Target, the archaeal large ribosomal subunit protein eL31: MEKTTAKKEKKETKVKYTIPLRAAFGAKRNKRANKAVNIVNEFLLRHTKATEIKLDASLNETLWKRGIQKPPRRVTVEVVRDGDKVTASLA

Starting binder, a nanobody (VHH): EVQLVESGGGLVQAGGSLGLSCSASGLISDLLYMGWYRQAPGKQREFVARIFRSGSIDYADTVKGRFTISRDNAKNTVYLQMNSLKPEDTAVYYCSSYLNVNSVYWGQGTLVTVSS

Folding the sequences together gives this model.
Amino acid sequence: MEKTTAKKEKKETKVKYTIPLRAAFGAKRNKRANKAVNIVNEFLLRHTKATEIKLDASLNETLWKRGIQKPPRRVTVEVVRDGDKVTASLA
Amino acid sequence: EVQLVESGGGLVQAGGSLGLSCSASGLISDLLYMGWYRQAPGKQREFVARIFRSGSIDYADTVKGRFTISRDNAKNTVYLQMNSLKPEDTAVYYCSSYLNVNSVYWGQGTLVTVSS
């Protein structure tokens, strides 16, 4: 999986990102899932230039699936822009 | 809920400088970013600058090199130093903040007028 899909064309309405979440494991164990969510939000805000990111339920559940202490080490998401907002889902 | 209070707006001549500040209060422990947007009459609100909890900073291309955002974490306050101001910088400047659960909060705005 490429580190970024930005070079692929905009003719499709969806863009995919693979976001490393390794930094979440530097947080205290009881805060790791929260940190992972923050990493995903910041990554997408910065890469899409959006004001707001909406994480859909499937993505949110994946980040919390194994409890607060065990987020995945990376996540691949698909984004769809709606004005100054972006909705992200599990790819 | 988050309350944002801006200050520092005013009238300034082109080429001049002006500093804005924004204090956040309320449920502020999980803010992901604080920043500034602006809206000129008849135009859509546009991004100016933001500083993330991580310390990362984004600027709009139109203000890079002229504006500097900074933060005082102890006071939950962000600052926008605006130098080399141009008439096109005239706008209402809004402080904004973002909670990690899709909540964007806005201040009431402060007017900056740059005369030629």

The nanobody began against a helical stretch of the target bearing N38, N41, E42, L45 and R46, and the loop and strand that follow, from target A50 to K54. Below, target residues are labelled as such, and all others are the binder's, numbered sequentially rather than by an antibody scheme.

Every structure and effect came from comparing computed models, not from measurement. Each mutant was made from, and judged against, the best design so far, and replacements were carried forward only where stated.

## Mutant 1

The takeaway for R50E with F52R was that predicted binding deteriorated sharply. In CDR2, R50 had hydrogen-bonded to the backbone of target L45 and A50, while F52 lay against target E42, L45 and R46. Glutamate cannot donate those bonds, and arginine put positive charge near target R46. Either could explain why no reliable pose emerged.

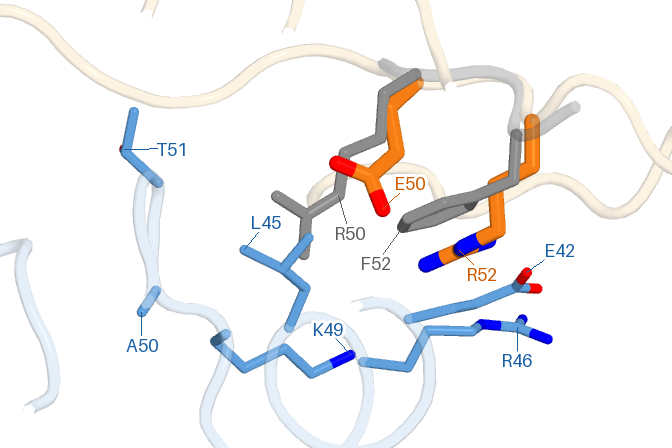
R50E and F52R, laid onto the earlier pose near target E42, L45, R46 and A50, with old side chains gray, new ones orange and target residues blue. The close-ups each come from a single predicted structure, whose polar contacts are dashed; only those that persist from model to model count as bonds in the text.

## Mutant 2

Introducing L32S, S54G and N100S gave a large decline in predicted binding. L32 in CDR1 had rested on target N38, N41 and E42, while S54 in CDR2 and N100 in CDR3 hydrogen-bonded to target E42 and N38, respectively. Shrinking all three probably removed too much support, and the binder's position became uncertain.

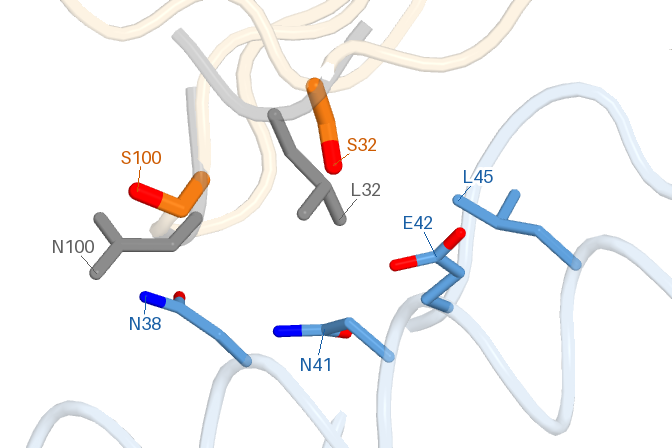
L32S and N100S beside target N38, N41 and E42.

## Mutant 3

The F52L, R53E, D58K mutant looked like a long step backward in the model. R53 had no steady contact, but D58, also in CDR2, had formed a salt bridge with target R46. Lysine would repel that arginine, and leucine offered less surface than the F52 ring. No dependable pose remained to separate these effects.

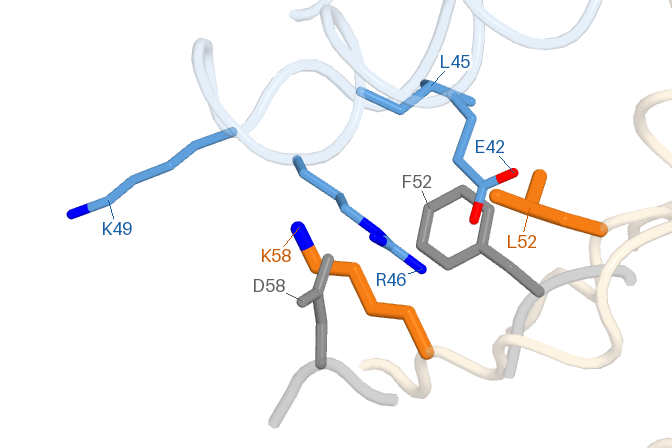
F52L and D58K beside target E42, L45 and R46.

## Mutant 4

The modelled interface with F52T and I57Q was far worse than that of the best design so far, and could not be placed confidently. I57 in CDR2 had bonded to target R46 through its backbone, which glutamine shares. Exchanging the broad F52 ring for a small polar group was therefore the likelier cause.

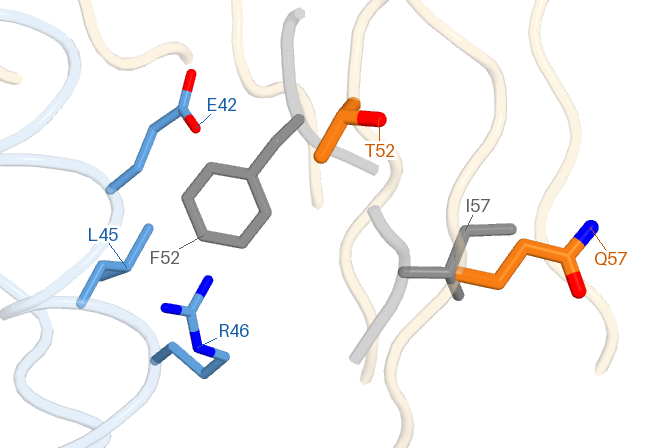
F52T and I57Q beside target E42, L45 and R46.

## Mutant 5

For Y98L with V104R, both in CDR3, the takeaway was much poorer predicted binding. L98 still touched target E52 but lost the tyrosine's packing on target L45 and its bond to the target I53 backbone. R104 added a salt bridge to target E52 and a bond to the target T51 backbone, yet framework Y37 lost its own bond to that threonine, and L32 and N102 also shed contacts. The new polar links apparently could not offset these losses.

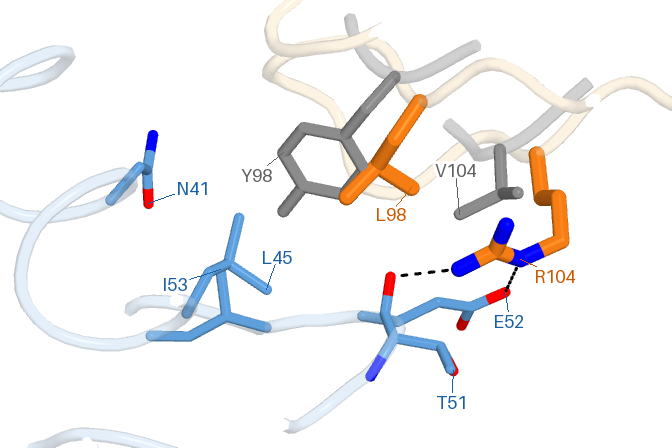
Y98L and V104R beside target L45, T51, E52 and I53.

## Mutant 6

Introducing S54K and S56R caused a steep fall in predicted binding. Both CDR2 serines had hydrogen-bonded to target E42, and S56 also to target R46. Although positive charge might seem to suit a glutamate, the pose became unreliable, perhaps because long side chains crowded the site and repelled target R46.

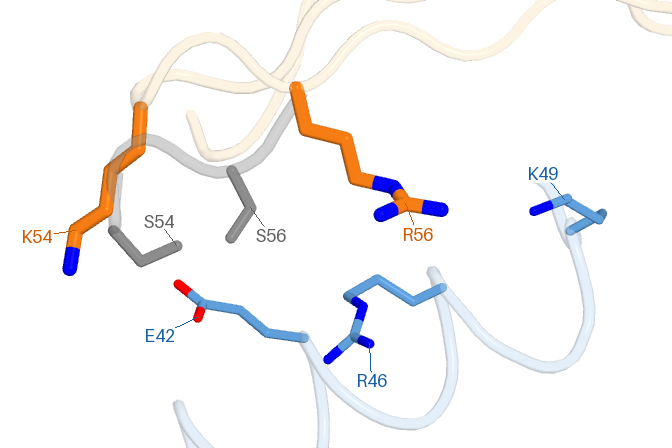
S56R and S54K beside target E42, R46 and K49.

## Mutant 7

The R50L, S56R, I57Y mutant looked like a major setback in the prediction. Leucine could not reproduce the bonds from R50 to the target backbone, and R56 again brought like charge toward target R46. With no settled pose, the part played by the bulkier Y57 was unclear.

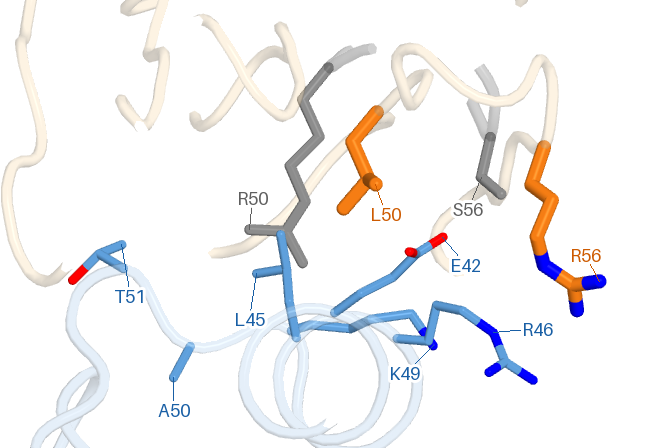
R50L and S56R beside target L45, R46 and A50.

## Mutant 8

The computed interface with S56D and N102W was much worse, with no trustworthy pose. Aspartate might have paired with target R46, but it also faced target E42, to which serine had donated a hydrogen bond. In CDR3, tryptophan added considerable bulk where N102 had met target K54. Either repulsion or crowding was plausible.

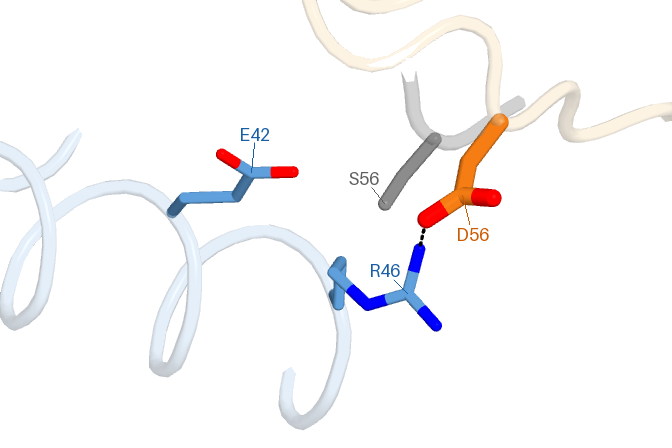
S56D beside target E42 and R46.

## Mutant 9

The takeaway for L32I with F52W was a severe loss of predicted binding. Both original residues had lain against the target helix, sharing target E42. The replacements stayed hydrophobic, but isoleucine branches nearer the backbone and tryptophan is larger. The failure to find a clear pose suggested that shape mattered here.

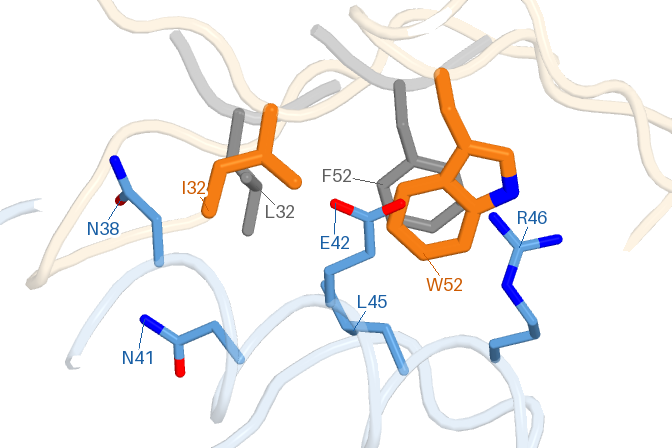
F52W and L32I beside target N38, N41, E42, L45 and R46.

## Mutant 10

Introducing S56N and V104L gave an improvement in predicted binding, and both were carried forward. N56 kept the hydrogen bond to target E42 and the packing on target R46, though not the bond to that arginine. L104 touched target T51 but no longer target E52, and L32 left target N38. A neutral amide plausibly suited the spot between opposite charges, but the contacts did not explain the gain.

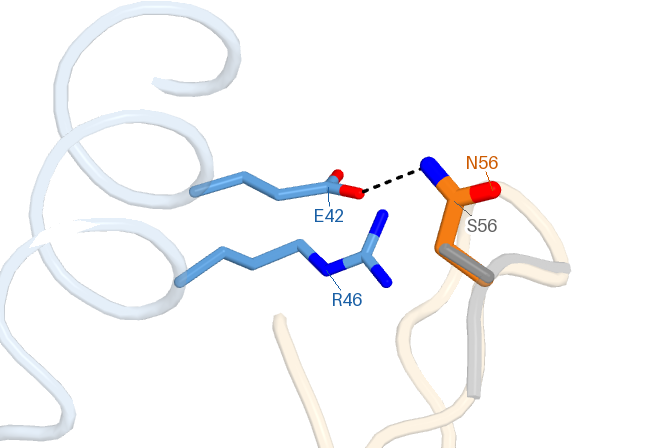
S56N beside target E42 and R46.

## Mutant 11

The L32N, N56Q, L104T mutant looked far poorer in the model, which gave it no firm placement. L32 had packed against target N41 and E42, and L104 against target T51. Making both polar may have weakened that packing, while the longer glutamine may have misplaced the amide that bonded to target E42.

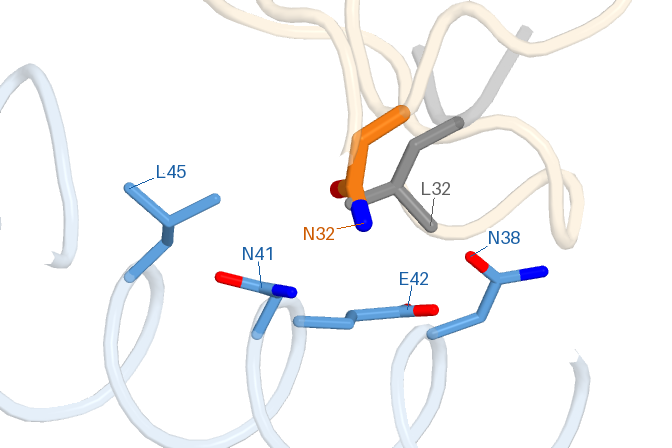
L32N beside target N38, N41 and E42.

## Mutant 12

The predicted interface with L32K, S54N and N102I fell far below that of the best design so far, and its geometry was uncertain. N102 had only grazed target E52. Suspicion thus fell more on the charge introduced at 32 and on enlarging S54, a hydrogen-bond partner of target E42.

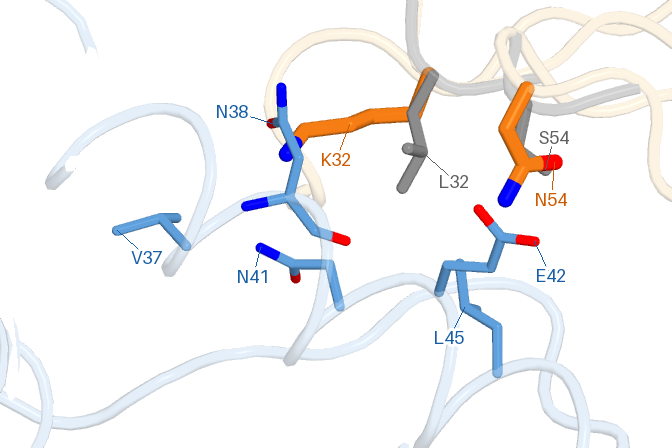
L32K and S54N, laid onto the earlier pose near target N38, N41 and E42.

## Mutant 13

For Y98F with N102Q, the takeaway was that predicted binding worsened greatly. Lacking a hydroxyl, F98 lost the bond to the target I53 backbone and packed on target N41, L45 and I53, while Q102 merely brushed target I53 and K54. L32 regained target N38, but Y33 and Y37 lost their bonds to target T51, and R50 its bond to target A50. The binder appeared to have loosened its hold on the target loop.

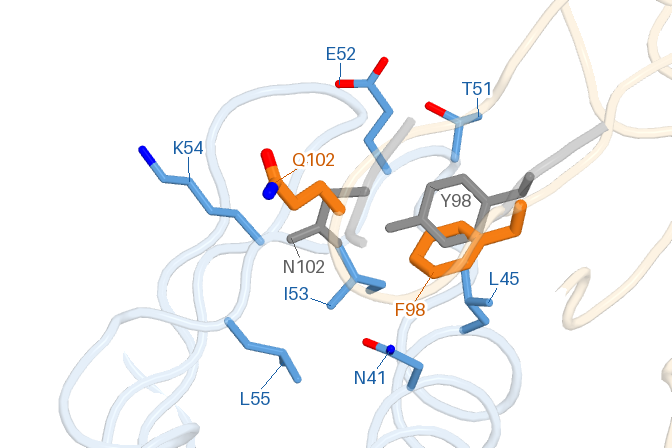
Y98F and N102Q beside target N41, L45, I53 and K54.

## Mutant 14

Introducing L99D and N102G produced essentially no shift in predicted binding, and neither was kept. Position 99 in CDR3 had no steady contact before or after, and G102 skimmed target E52 as asparagine had. Neither side chain seemed to bear much load in this pose.

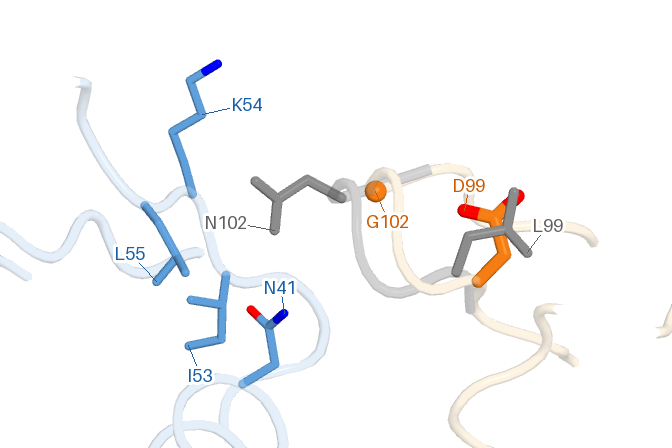
N102G and L99D near target N41, I53, K54 and L55.

## Mutant 15

The F52Y, S54P, I57F mutant looked like a large step backward in the prediction. Tyrosine added a hydroxyl to the ring lying on target E42, L45 and R46. Proline removed the hydroxyl that bonded to target E42 and, with the bulkier F57, may have distorted CDR2. No convincing pose was found.

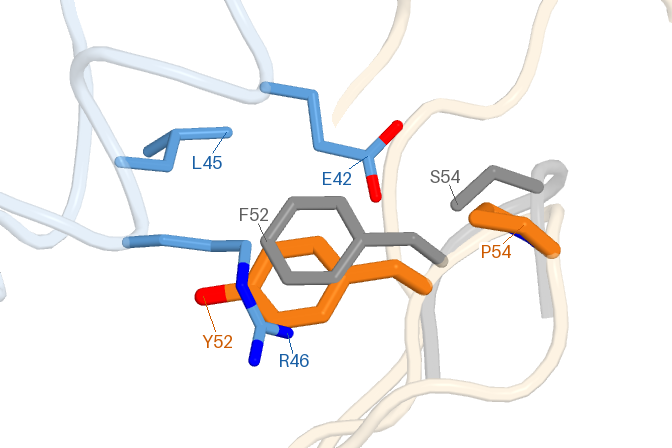
F52Y and S54P beside target E42, L45 and R46.

## Mutant 16

The modelled interface with L32R, Y98F and L104F was far worse, leaving the pose unresolved. F98 could not make the tyrosine's bond to target I53. The larger residues at 32 and 104 may also have crowded target N41 and T51, respectively.

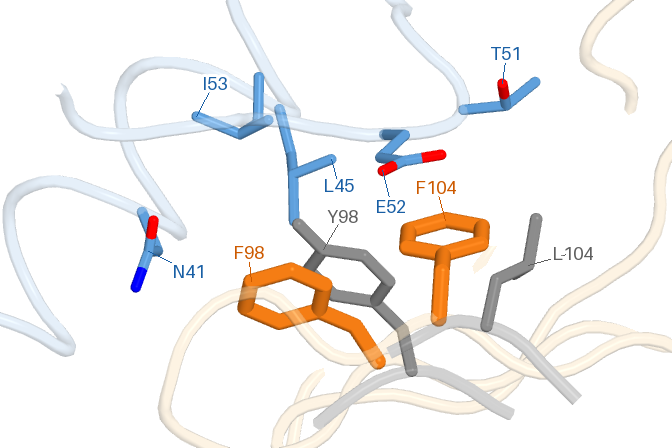
Y98F and L104F beside target L45, T51, E52 and I53.

## Mutant 17

The takeaway for L32I, S54L and N100H was a heavy drop in predicted binding. I32 kept target N41 but lost target E42, and H100, like N100, hardly reached the helix. N56 gained a bond to target R46 as D58 stopped packing on it. L54 replaced a hydrogen bond to target E42 with nonpolar contact, probably a poor trade beside a carboxylate.

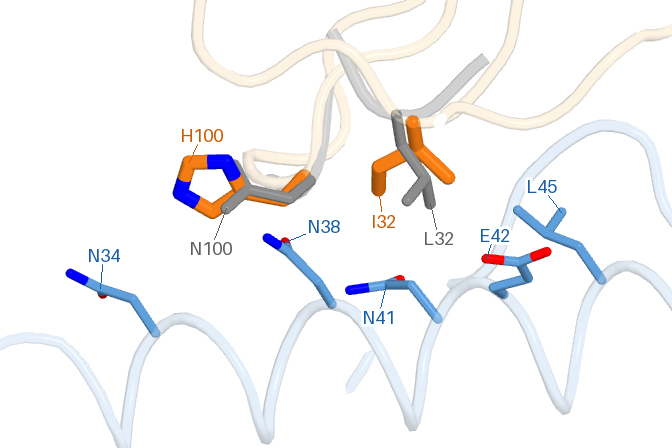
L32I and N100H beside target N38, N41 and E42.

## Mutant 18

Introducing L32V, Y98F and N102Q improved predicted binding, and all three were kept. V32 retained target N41 but not target E42. F98 gave up its hydrogen bond and packed on target L45, E52 and I53, while Q102 reached target L55. New hydrogen bonds joined D30 and N100 to target N34, and the L31 backbone to target N38.

Only L32V distinguished this design from mutant 13, so valine made the difference in that background. Its smaller size may have let CDR1 settle closer to the helix, although it was never tried alone.

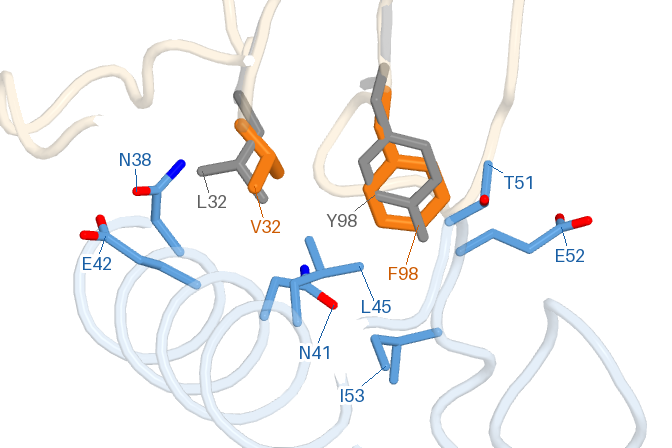
Y98F and L32V beside target N41, L45, E52 and I53.

## What the predictions favored

The best design overall carried L32V, S56N, Y98F, N102Q and V104L. Its interface was modelled with confidence, and its predicted binding far exceeded that of the starting nanobody.

Final sequence: EVQLVESGGGLVQAGGSLGLSCSASGLISDLVYMGWYRQAPGKQREFVARIFRSGNIDYADTVKGRFTISRDNAKNTVYLQMNSLKPEDTAVYYCSSFLNVQSLYWGQGTLVTVSS

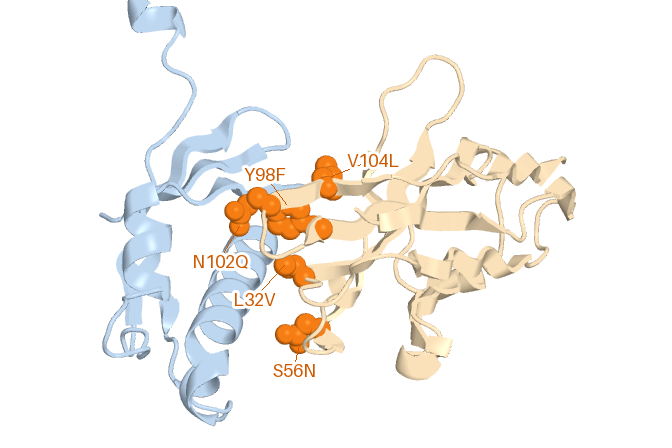
The whole final complex, with the target pale blue, the binder pale orange and side chains that differ from the start as orange spheres.

The predictions favored an aromatic core around target L45, built from Y33, F52 and a ring at 98. Around it, R50 bonded to the target backbone, Y33 and Y37 held target T51, and D58 paired with target R46. Target E42 was best met by small, neutral hydrogen-bond donors, S54 and N56. At the edges, the models preferred compact V32 together with F98 and Q102, an aliphatic residue at 104, and N100 bonding to target N34, N38 and N41.

Because replacements came in groups, the cautions applied to combinations. Every mutant that altered R50, F52, S54 or D58 fared far worse in the models, as did those with a charge at 56, a polar residue at 32, or arginine, threonine or phenylalanine at 104. Overall, the predictions favored keeping the CDR2 contacts and making modest changes of shape, while avoiding added charge or bulk beside target E42 and R46.